A small helical protein poses an awkward chemical problem for an antibody. Most of its backbone already hydrogen-bonds to itself, and its side chains mix charged with greasy groups, so a binder must cover the grease without stranding a charge away from water. The target here is a helix-turn-helix domain-containing protein from an unclassified Spiroplasma, possibly just one domain of it.

Target sequence: MYKYLTIESIIAIKEYKSYGFSIRKIAKAIDYSKSTVHRVCKLLNQNLLPLEILNQVQKINKMQVEN

Starting antibody Fv: VH: EVQLVESGGGLVQPGGSLRLSCAASGFLFNKYEMNWVRQAPGKGLEWVGEIRDKKYSYTTHYAESVKGRFTISRDDSKNSLYLQMNSLKTEDTAVYYCARTRLYLSKQLPSINGIGPWGQGTTVTVSS VL: DIVMTQTPLSLSVTPGQPASISCKSSQSLLDSKGNNRLNWVLQKPGQSPQRLIYEASNRFSGVPDRFSGSGSGTDFTLKISRVEAEDVGVYYCMQNRSGLTFGQGTKLEIK

Co-folded model of the target and the binder:
Amino acid sequence: MYKYLTIESIIAIKEYKSYGFSIRKIAKAIDYSKSTVHRVCKLLNQNLLPLEILNQVQKINKMQVEN
Amino acid sequence: EVQLVESGGGLVQPGGSLRLSCAASGFLFNKYEMNWVRQAPGKGLEWVGEIRDKKYSYTTHYAESVKGRFTISRDDSKNSLYLQMNSLKTEDTAVYYCARTRLYLSKQLPSINGIGPWGQGTTVTVSS
Amino acid sequence: DIVMTQTPLSLSVTPGQPASISCKSSQSLLDSKGNNRLNWVLQKPGQSPQRLIYEASNRFSGVPDRFSGSGSGTDFTLKISRVEAEDVGVYYCMQNRSGLTFGQGTKLEIK
Repeated sequence: MYKYLTIESIIAIKEYKSYGFSIRKIAKAIDYSKSTVHRVCKLLNQNLLPLEILNQVQKINKMQVEN
Repeated sequence: EVQLVESGGGLVQPGGSLRLSCAASGFLFNKYEMNWVRQAPGKGLEWVGEIRDKKYSYTTHYAESVKGRFTISRDDSKNSLYLQMNSLKTEDTAVYYCARTRLYLSKQLPSINGIGPWGQGTTVTVSS
Repeated sequence: DIVMTQTPLSLSVTPGQPASISCKSSQSLLDSKGNNRLNWVLQKPGQSPQRLIYEASNRFSGVPDRFSGSGSGTDFTLKISRVEAEDVGVYYCMQNRSGLTFGQGTKLEIK
């Protein structure tokens, strides 16, 4: 069962990334999958705002649920 | 973008009171200890006090020079930090900064024990 | 009541040359988890303080790698390998082991 992202979770990922934490370390710490954290980090590297990231990840989650 | 914006400074007479505010955005405010730091004209940085996060019951600690006169509070729902200053003295004249410090997200990650970023400051002048 | 002592209090450096600032604490800054609770902060002229280093040696994101911190316990050093004009300002060490205490500051100037 997927744990849905929040604005707070995306900001937390951004905070840990800014301190140099690895994707694996972040995922373990905040209890999200490595693939979810990797996706958020990829979008942060594209300079998307946390709300934009949330909307994109929610769009992907809707596709997964419909399957 | 992490932002901290102080406000509420002004001119006040000795013995007076002021309440400073610090509006925070762009980070998990509720996961950080928050601090007030001041800088008197031409002087260095001086710690005023801290307030811990909800995990530590919002406990506060103060520099001896302000203990009993200043009170720090926070409202996590408004992402705001406050400093109530009573019985003001001329030596309280300074630029007041808020700064975030210790980050605690979970037991599995070490706390990050840095300070910053900082706000732009708000000026308090205590003068007759 | 941890006292932080910085030396020198003033430093004048030719651009491109190294700079070194010492910070000594009256008590050990090493916490029970093995972290040194020592930070370095820069205040450029007319600006708010800005973060440089946490836990003695870790640069914050965006801090140039010419800045390095070292030391443990009570003796700490900030080094700038090649000073640039944008590095002018006052450097503070700060402990957050027990309350917070700043050093007196070291003013860095360009010759």

Structures and outcomes alike come from computer prediction, and nothing has been measured at the bench. The prefixes H: and L: mark the binder's heavy and light chains, each numbered sequentially, and unprefixed residues belong to the target. Each variant is compared with the parent, the best design so far.

The first variant changes H:Leu109 to Phe and H:Ile112 to Val in CDR-H3. Neither original residue has contacts to describe, since the starting design cannot be placed reliably on the target. The variant ranks better and becomes the parent. H:Phe109 rests against Ile30, and H:Val112 sits among Tyr16, Tyr19 and Phe21. Improved hydrophobic fit is a plausible reason, though the credit belongs to the pair.

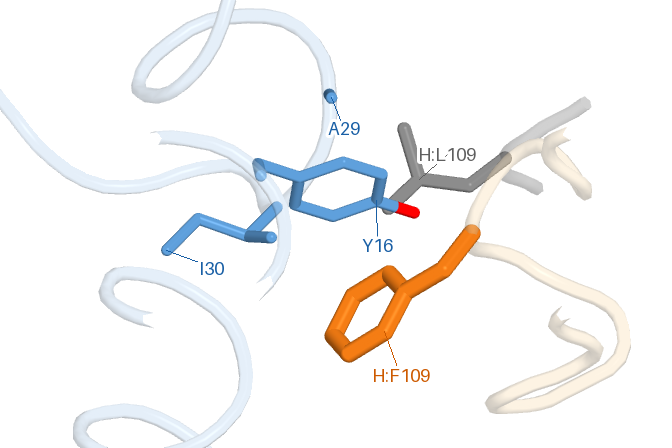
H:Leu109 to Phe near Tyr16, Ala29 and Ile30, overlaid in the new pose, with the old side chain gray, the new one orange and target residues blue. The close-ups each come from a single predicted structure, whose polar contacts are dashed; the text follows the consensus of the predictions, so the two can differ.

Next come H:Tyr32 to Lys in CDR-H1 and L:Tyr54 to Val in the framework. H:Tyr32 lies against Glu15 and hydrogen-bonds to it, while L:Tyr54 touches Tyr19 and hydrogen-bonds to its backbone. This variant ranks far worse, with no dependable binding mode. Lysine might in principle pair with Glu15, but removing both rings probably costs too much packing.

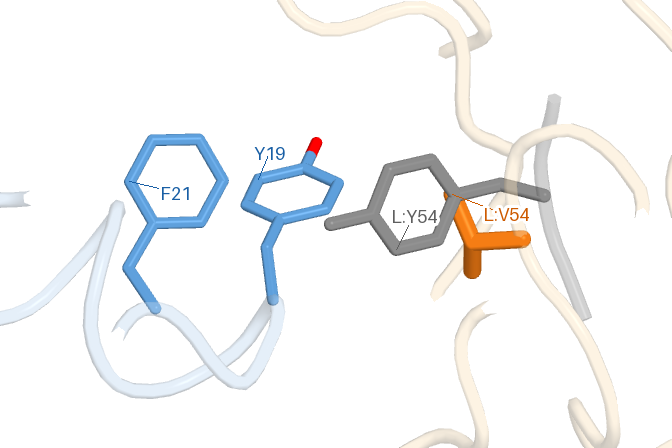
L:Tyr54 to Val, overlaid on the parent's pose beside Tyr19 and Phe21.

H:Leu105 to Ser is paired with L:Ser61 to Thr. The CDR-H3 leucine covers Ala12 and Tyr16, and the CDR-L2 serine meets Ser18, their backbones joined by a hydrogen bond. The pair underperforms badly in silico and leaves the docking uncertain. Serine probably cannot replace the leucine's hydrophobic surface, although threonine's extra methyl may also interfere.

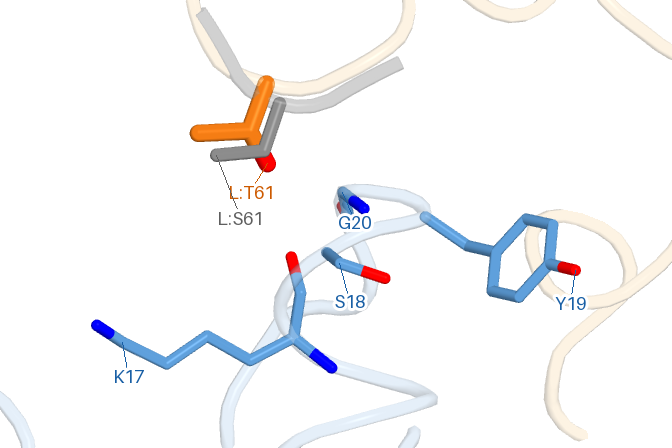
L:Ser61 to Thr, overlaid on the parent's pose near Lys17, Ser18, Tyr19 and Gly20.

On the light chain, L:Tyr54 to Phe and L:Ser61 to Gln alter the residues bonded to the backbones of Tyr19 and Ser18. The ranking is essentially unchanged, and the parent stays. L:Phe54 contacts Tyr19 and Phe21, L:Gln61 only grazes Lys17 through Gly20, and H:Leu105 and H:Pro110 stop packing against Tyr16. Both light-chain hydrogen bonds appear dispensable here, perhaps because a ring remains beside Tyr19.

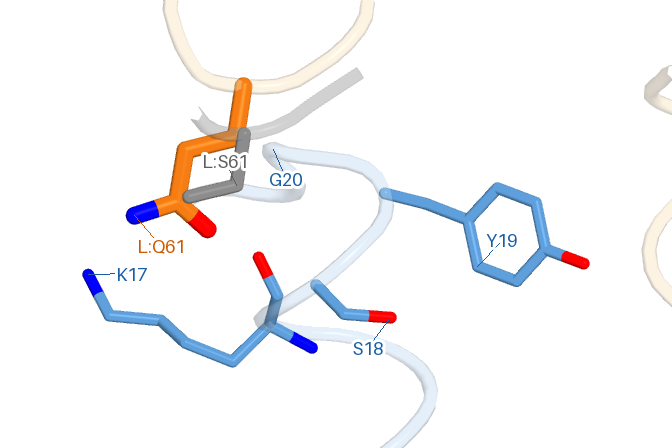
L:Ser61 to Gln beside Lys17, Ser18, Tyr19 and Gly20.

Another variant takes H:Leu28 to Val, where CDR-H1 touches Ile11, and H:Val112 to Trp, amid Tyr16, Tyr19 and Phe21. It ranks worse. H:Val28 contacts Glu15 and bonds to it through its own backbone, while the tryptophan keeps the aromatic neighbors and reaches Lys25 and Ala29. H:Arg100 trades its Glu15 salt bridge for hydrogen bonds to Ser18, and L:Tyr54 loses its bond to Tyr19. The bulky indole may gain contact at its neighbors' expense.

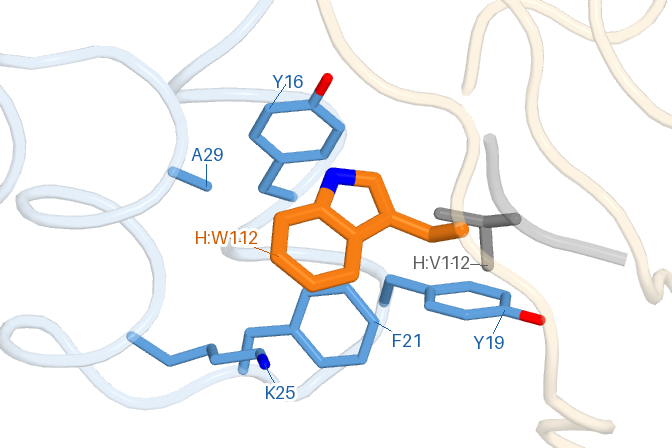
H:Val112 to Trp among Tyr16, Tyr19, Phe21, Lys25 and Ala29.

H:Leu105 to Gly and L:Phe60 to Leu change the side chain over Ala12 and Tyr16 and a CDR-L2 ring against Tyr19. The result ranks far below the parent and has no reliable placement. As with serine, losing the leucine's packing is a likely cost, but the missing ring could matter too.

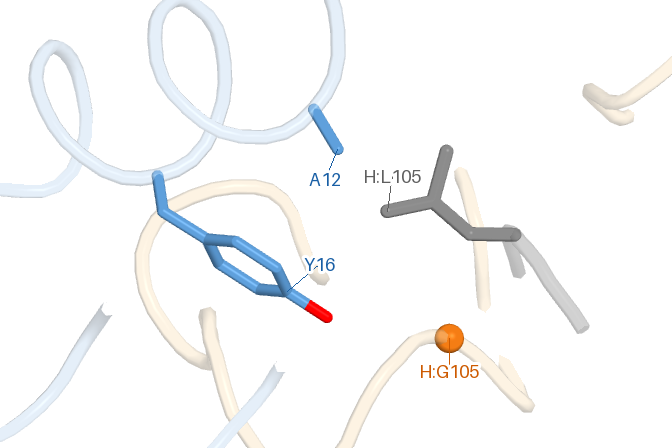
H:Leu105 to Gly, overlaid on the parent's pose by Ala12 and Tyr16.

H:Leu28 to Ile reshapes the contact with Ile11, while H:Arg100 to Ser replaces CDR-H3's salt-bridge partner for Glu15. Variant and parent rank about level, so neither substitution is kept. H:Ile28 retains Ile11 and adds packing and a backbone hydrogen bond to Glu15, whereas H:Ser100 makes no lasting contact. Either the salt bridge contributes little or the new contacts offset its loss.

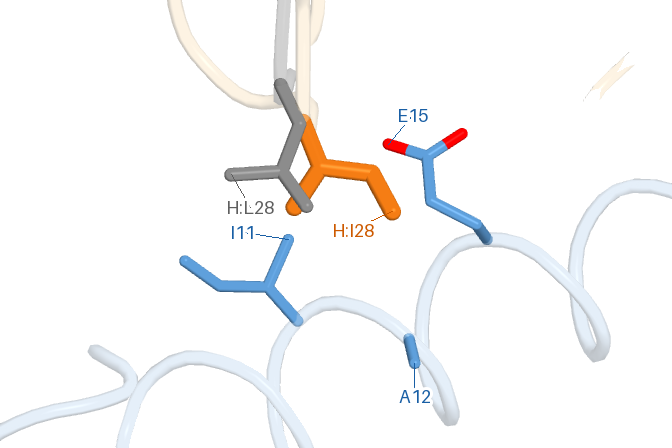
H:Leu28 to Ile near Ile11, Ala12 and Glu15.

H:Pro110 to Gly comes with L:Phe60 to Met. The CDR-H3 proline lies against Tyr16 and Ala29, its backbone bonded to Tyr16, and the phenylalanine touches Tyr19. In silico, the variant underperforms. The binder shifts: methionine still meets Tyr19, but H:Gly110 has no stable contact and H:Phe109 moves from Ile30 to Ala29. Glycine's flexibility may loosen a loop that proline holds in shape.

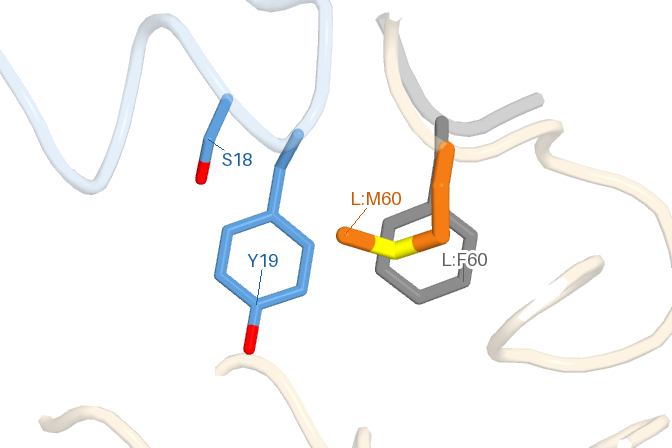
L:Phe60 to Met beside Ser18 and Tyr19.

H:Tyr32 to Arg and L:Phe60 to Trp replace rings that contact Glu15 and Tyr19, respectively. This combination ranks far worse, and no trustworthy complex emerges. A flexible cation may be a poor substitute for tyrosine's flat face, and tryptophan may crowd Tyr19.

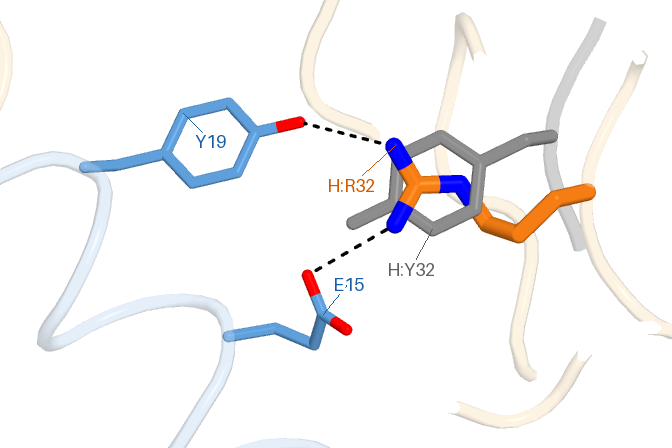
H:Tyr32 to Arg with Glu15 and Tyr19.

H:Val112 to Ile restores the starting residue among the target's aromatics, and L:Tyr54 to Trp enlarges the ring bonded to Tyr19's backbone. The ranking holds about steady, and the parent is retained. H:Ile112 touches Glu15, Tyr16 and Tyr19, while L:Trp54 meets Tyr19 and Phe21. Again a different ring seems acceptable at L:54. Tolerance of isoleucine hints that H:Phe109 matters more in the first variant, without isolating it.

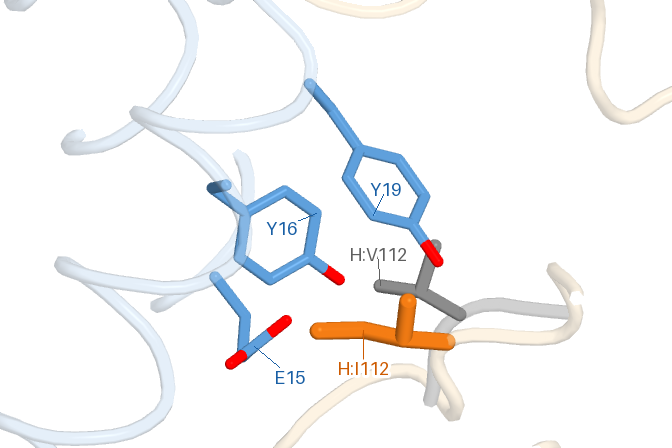
H:Val112 to Ile, overlaid in the new pose near Glu15, Tyr16 and Tyr19.

H:Tyr32 to Arg is then combined with L:Tyr54 to Phe, altering the hydrogen-bond partners of Glu15 and the Tyr19 backbone. The variant ranks worse and cannot be docked with confidence. Because L:Phe54 is tolerated in another pairing, suspicion falls on the arginine.

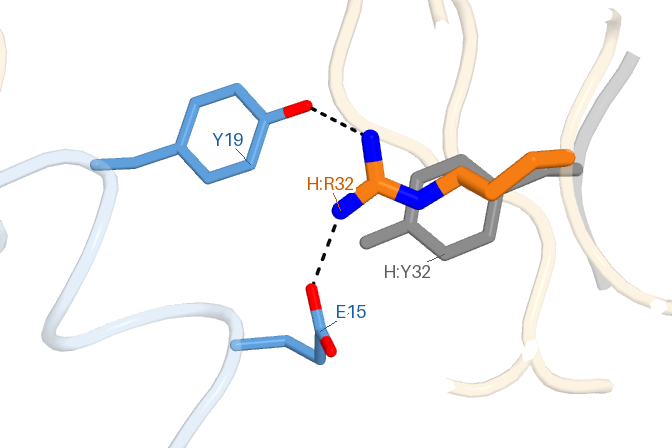
H:Tyr32 to Arg near Glu15 and Tyr19.

H:Leu28 to Lys and H:Leu105 to Tyr exchange the leucines lying on Ile11 and on Ala12 and Tyr16. A steep drop in rank follows, with no credible binding geometry. A charge beside Ile11 or an oversized ring beside Tyr16 could be responsible, but there are no contacts to decide between them.

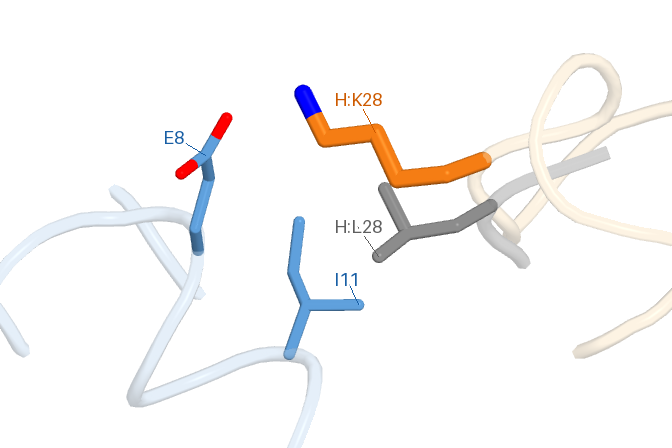
H:Leu28 to Lys, overlaid on the parent's pose by Glu8 and Ile11.

H:Tyr32 to Trp and H:Phe109 to Tyr alter the ring bonded to Glu15 and the ring resting on Ile30. This variant outperforms the parent in silico, and both substitutions carry forward. H:Trp32 gives up the hydrogen bond but spans Glu15 and Tyr19, while H:Tyr109 keeps Ile30 and adds Glu8 and Ser9. The H:Gly26 backbone also bonds to Lys14, and H:Leu105 leaves Tyr16. Broader aromatic coverage plausibly explains the joint gain.

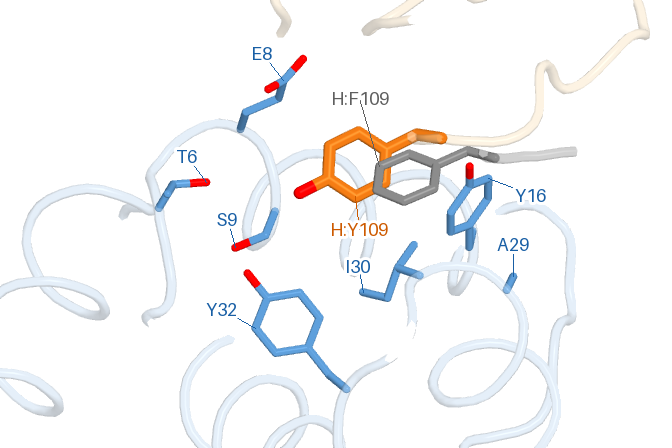
H:Phe109 to Tyr with nearby residues including Glu8, Ser9, Tyr16, Ala29 and Ile30.

Within CDR-H3, H:Leu103 to Gly removes a side chain lying against Glu15, and H:Asn113 to His changes one that just brushes Tyr19. The pair ranks better and becomes the parent. Glycine makes no persistent contact, and histidine still only skims Tyr19. Elsewhere, H:Leu105 moves from Ala12 to Glu15 and Tyr16, H:Leu28 replaces H:Tyr109 against Glu8, and the Lys14 bond disappears. The substituted residues' own contacts do not explain the gain, which may come from the loop resettling.

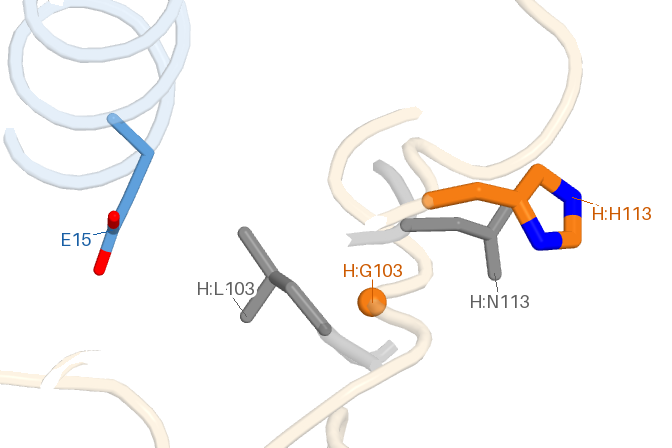
H:Leu103 to Gly and H:Asn113 to His, shown with Glu15.

H:Ser106 to Val accompanies L:Tyr54 to Met. The CDR-H3 serine touches Ile30 and hydrogen-bonds to Tyr16 and the Ala29 backbone, while the tyrosine bonds to Tyr19's backbone. The variant underperforms by a wide margin in silico. H:Val106 merely grazes Glu8 and Ala12, though L:Met54 still lies against Tyr19 and adds Phe21. Valine has no hydroxyl to make the serine's bonds, a likely cost that cannot be separated from losing the light-chain ring.

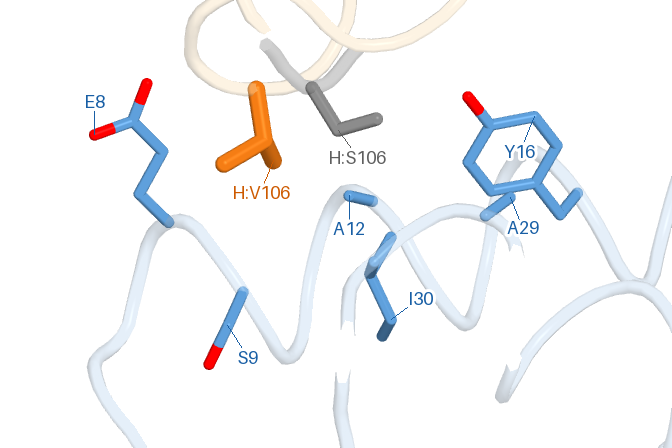
H:Ser106 to Val with Glu8, Ser9, Ala12, Tyr16, Ala29 and Ile30.

H:Gln108 to Glu and H:Val112 to Ala change CDR-H3 residues that contact Asp31 and the Tyr16 and Tyr19 pair, respectively. The ranking is far worse. H:Glu108 has no stable partner, and H:Ala112 reaches only Tyr19. H:Trp32 also leaves Glu15 and Tyr19, and H:Ser106 loses its bond to Ala29. Repulsion from Asp31 and an underfilled space between the tyrosines are both reasonable explanations.

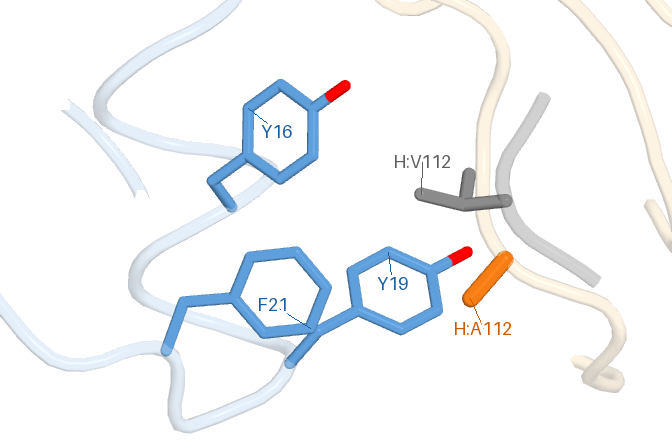
H:Val112 to Ala among Tyr16, Tyr19 and Phe21.

The best design overall carries H:Trp32, H:Gly103, H:Tyr109, H:Val112 and H:His113, with the light chain unchanged. It ranks far better than the start, and its predicted interface is moderately confident.

Its sequence: VH: EVQLVESGGGLVQPGGSLRLSCAASGFLFNKWEMNWVRQAPGKGLEWVGEIRDKKYSYTTHYAESVKGRFTISRDDSKNSLYLQMNSLKTEDTAVYYCARTRGYLSKQYPSVHGIGPWGQGTTVTVSS VL: DIVMTQTPLSLSVTPGQPASISCKSSQSLLDSKGNNRLNWVLQKPGQSPQRLIYEASNRFSGVPDRFSGSGSGTDFTLKISRVEAEDVGVYYCMQNRSGLTFGQGTKLEIK

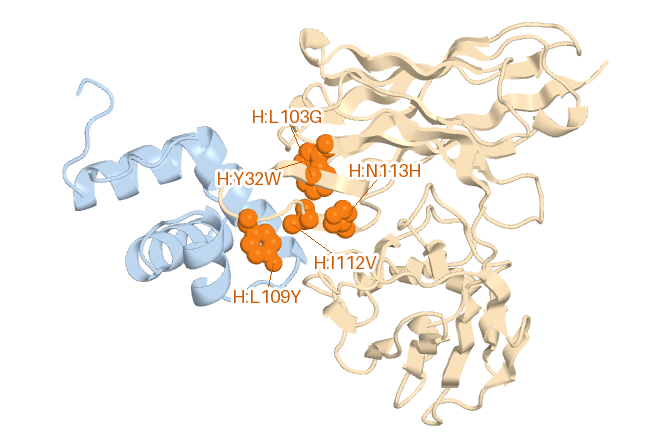
The whole final complex, with the target pale blue, the binder pale orange and side chains that differ from the start as orange spheres.

The predictions favor a binder that covers Glu15, Tyr16 and Tyr19 with rings and medium-sized hydrophobic groups, although every lesson rests on paired substitutions. That means tryptophan at H:32, leucine at H:105, valine or isoleucine at H:112, and an aromatic at H:109, whose tyrosine ends up against Tyr16, Phe21 and Ala29. Tyr19 is best flanked by a ring at L:54 and phenylalanine at L:60. Around this core, the favored choices are leucine or isoleucine at H:28 for Ile11, a small hydrogen-bonding serine at H:106, and neutral glutamine at H:108 beside Asp31. H:Pro110 and the H:Gly103 and H:His113 pair may help shape the loop. The Glu15 salt bridge and the light-chain hydrogen bonds look more negotiable. The predictions argue against positive charges at H:28 or H:32, an acid facing Asp31, and side chains much smaller or larger than the favored ones at H:105 and H:112.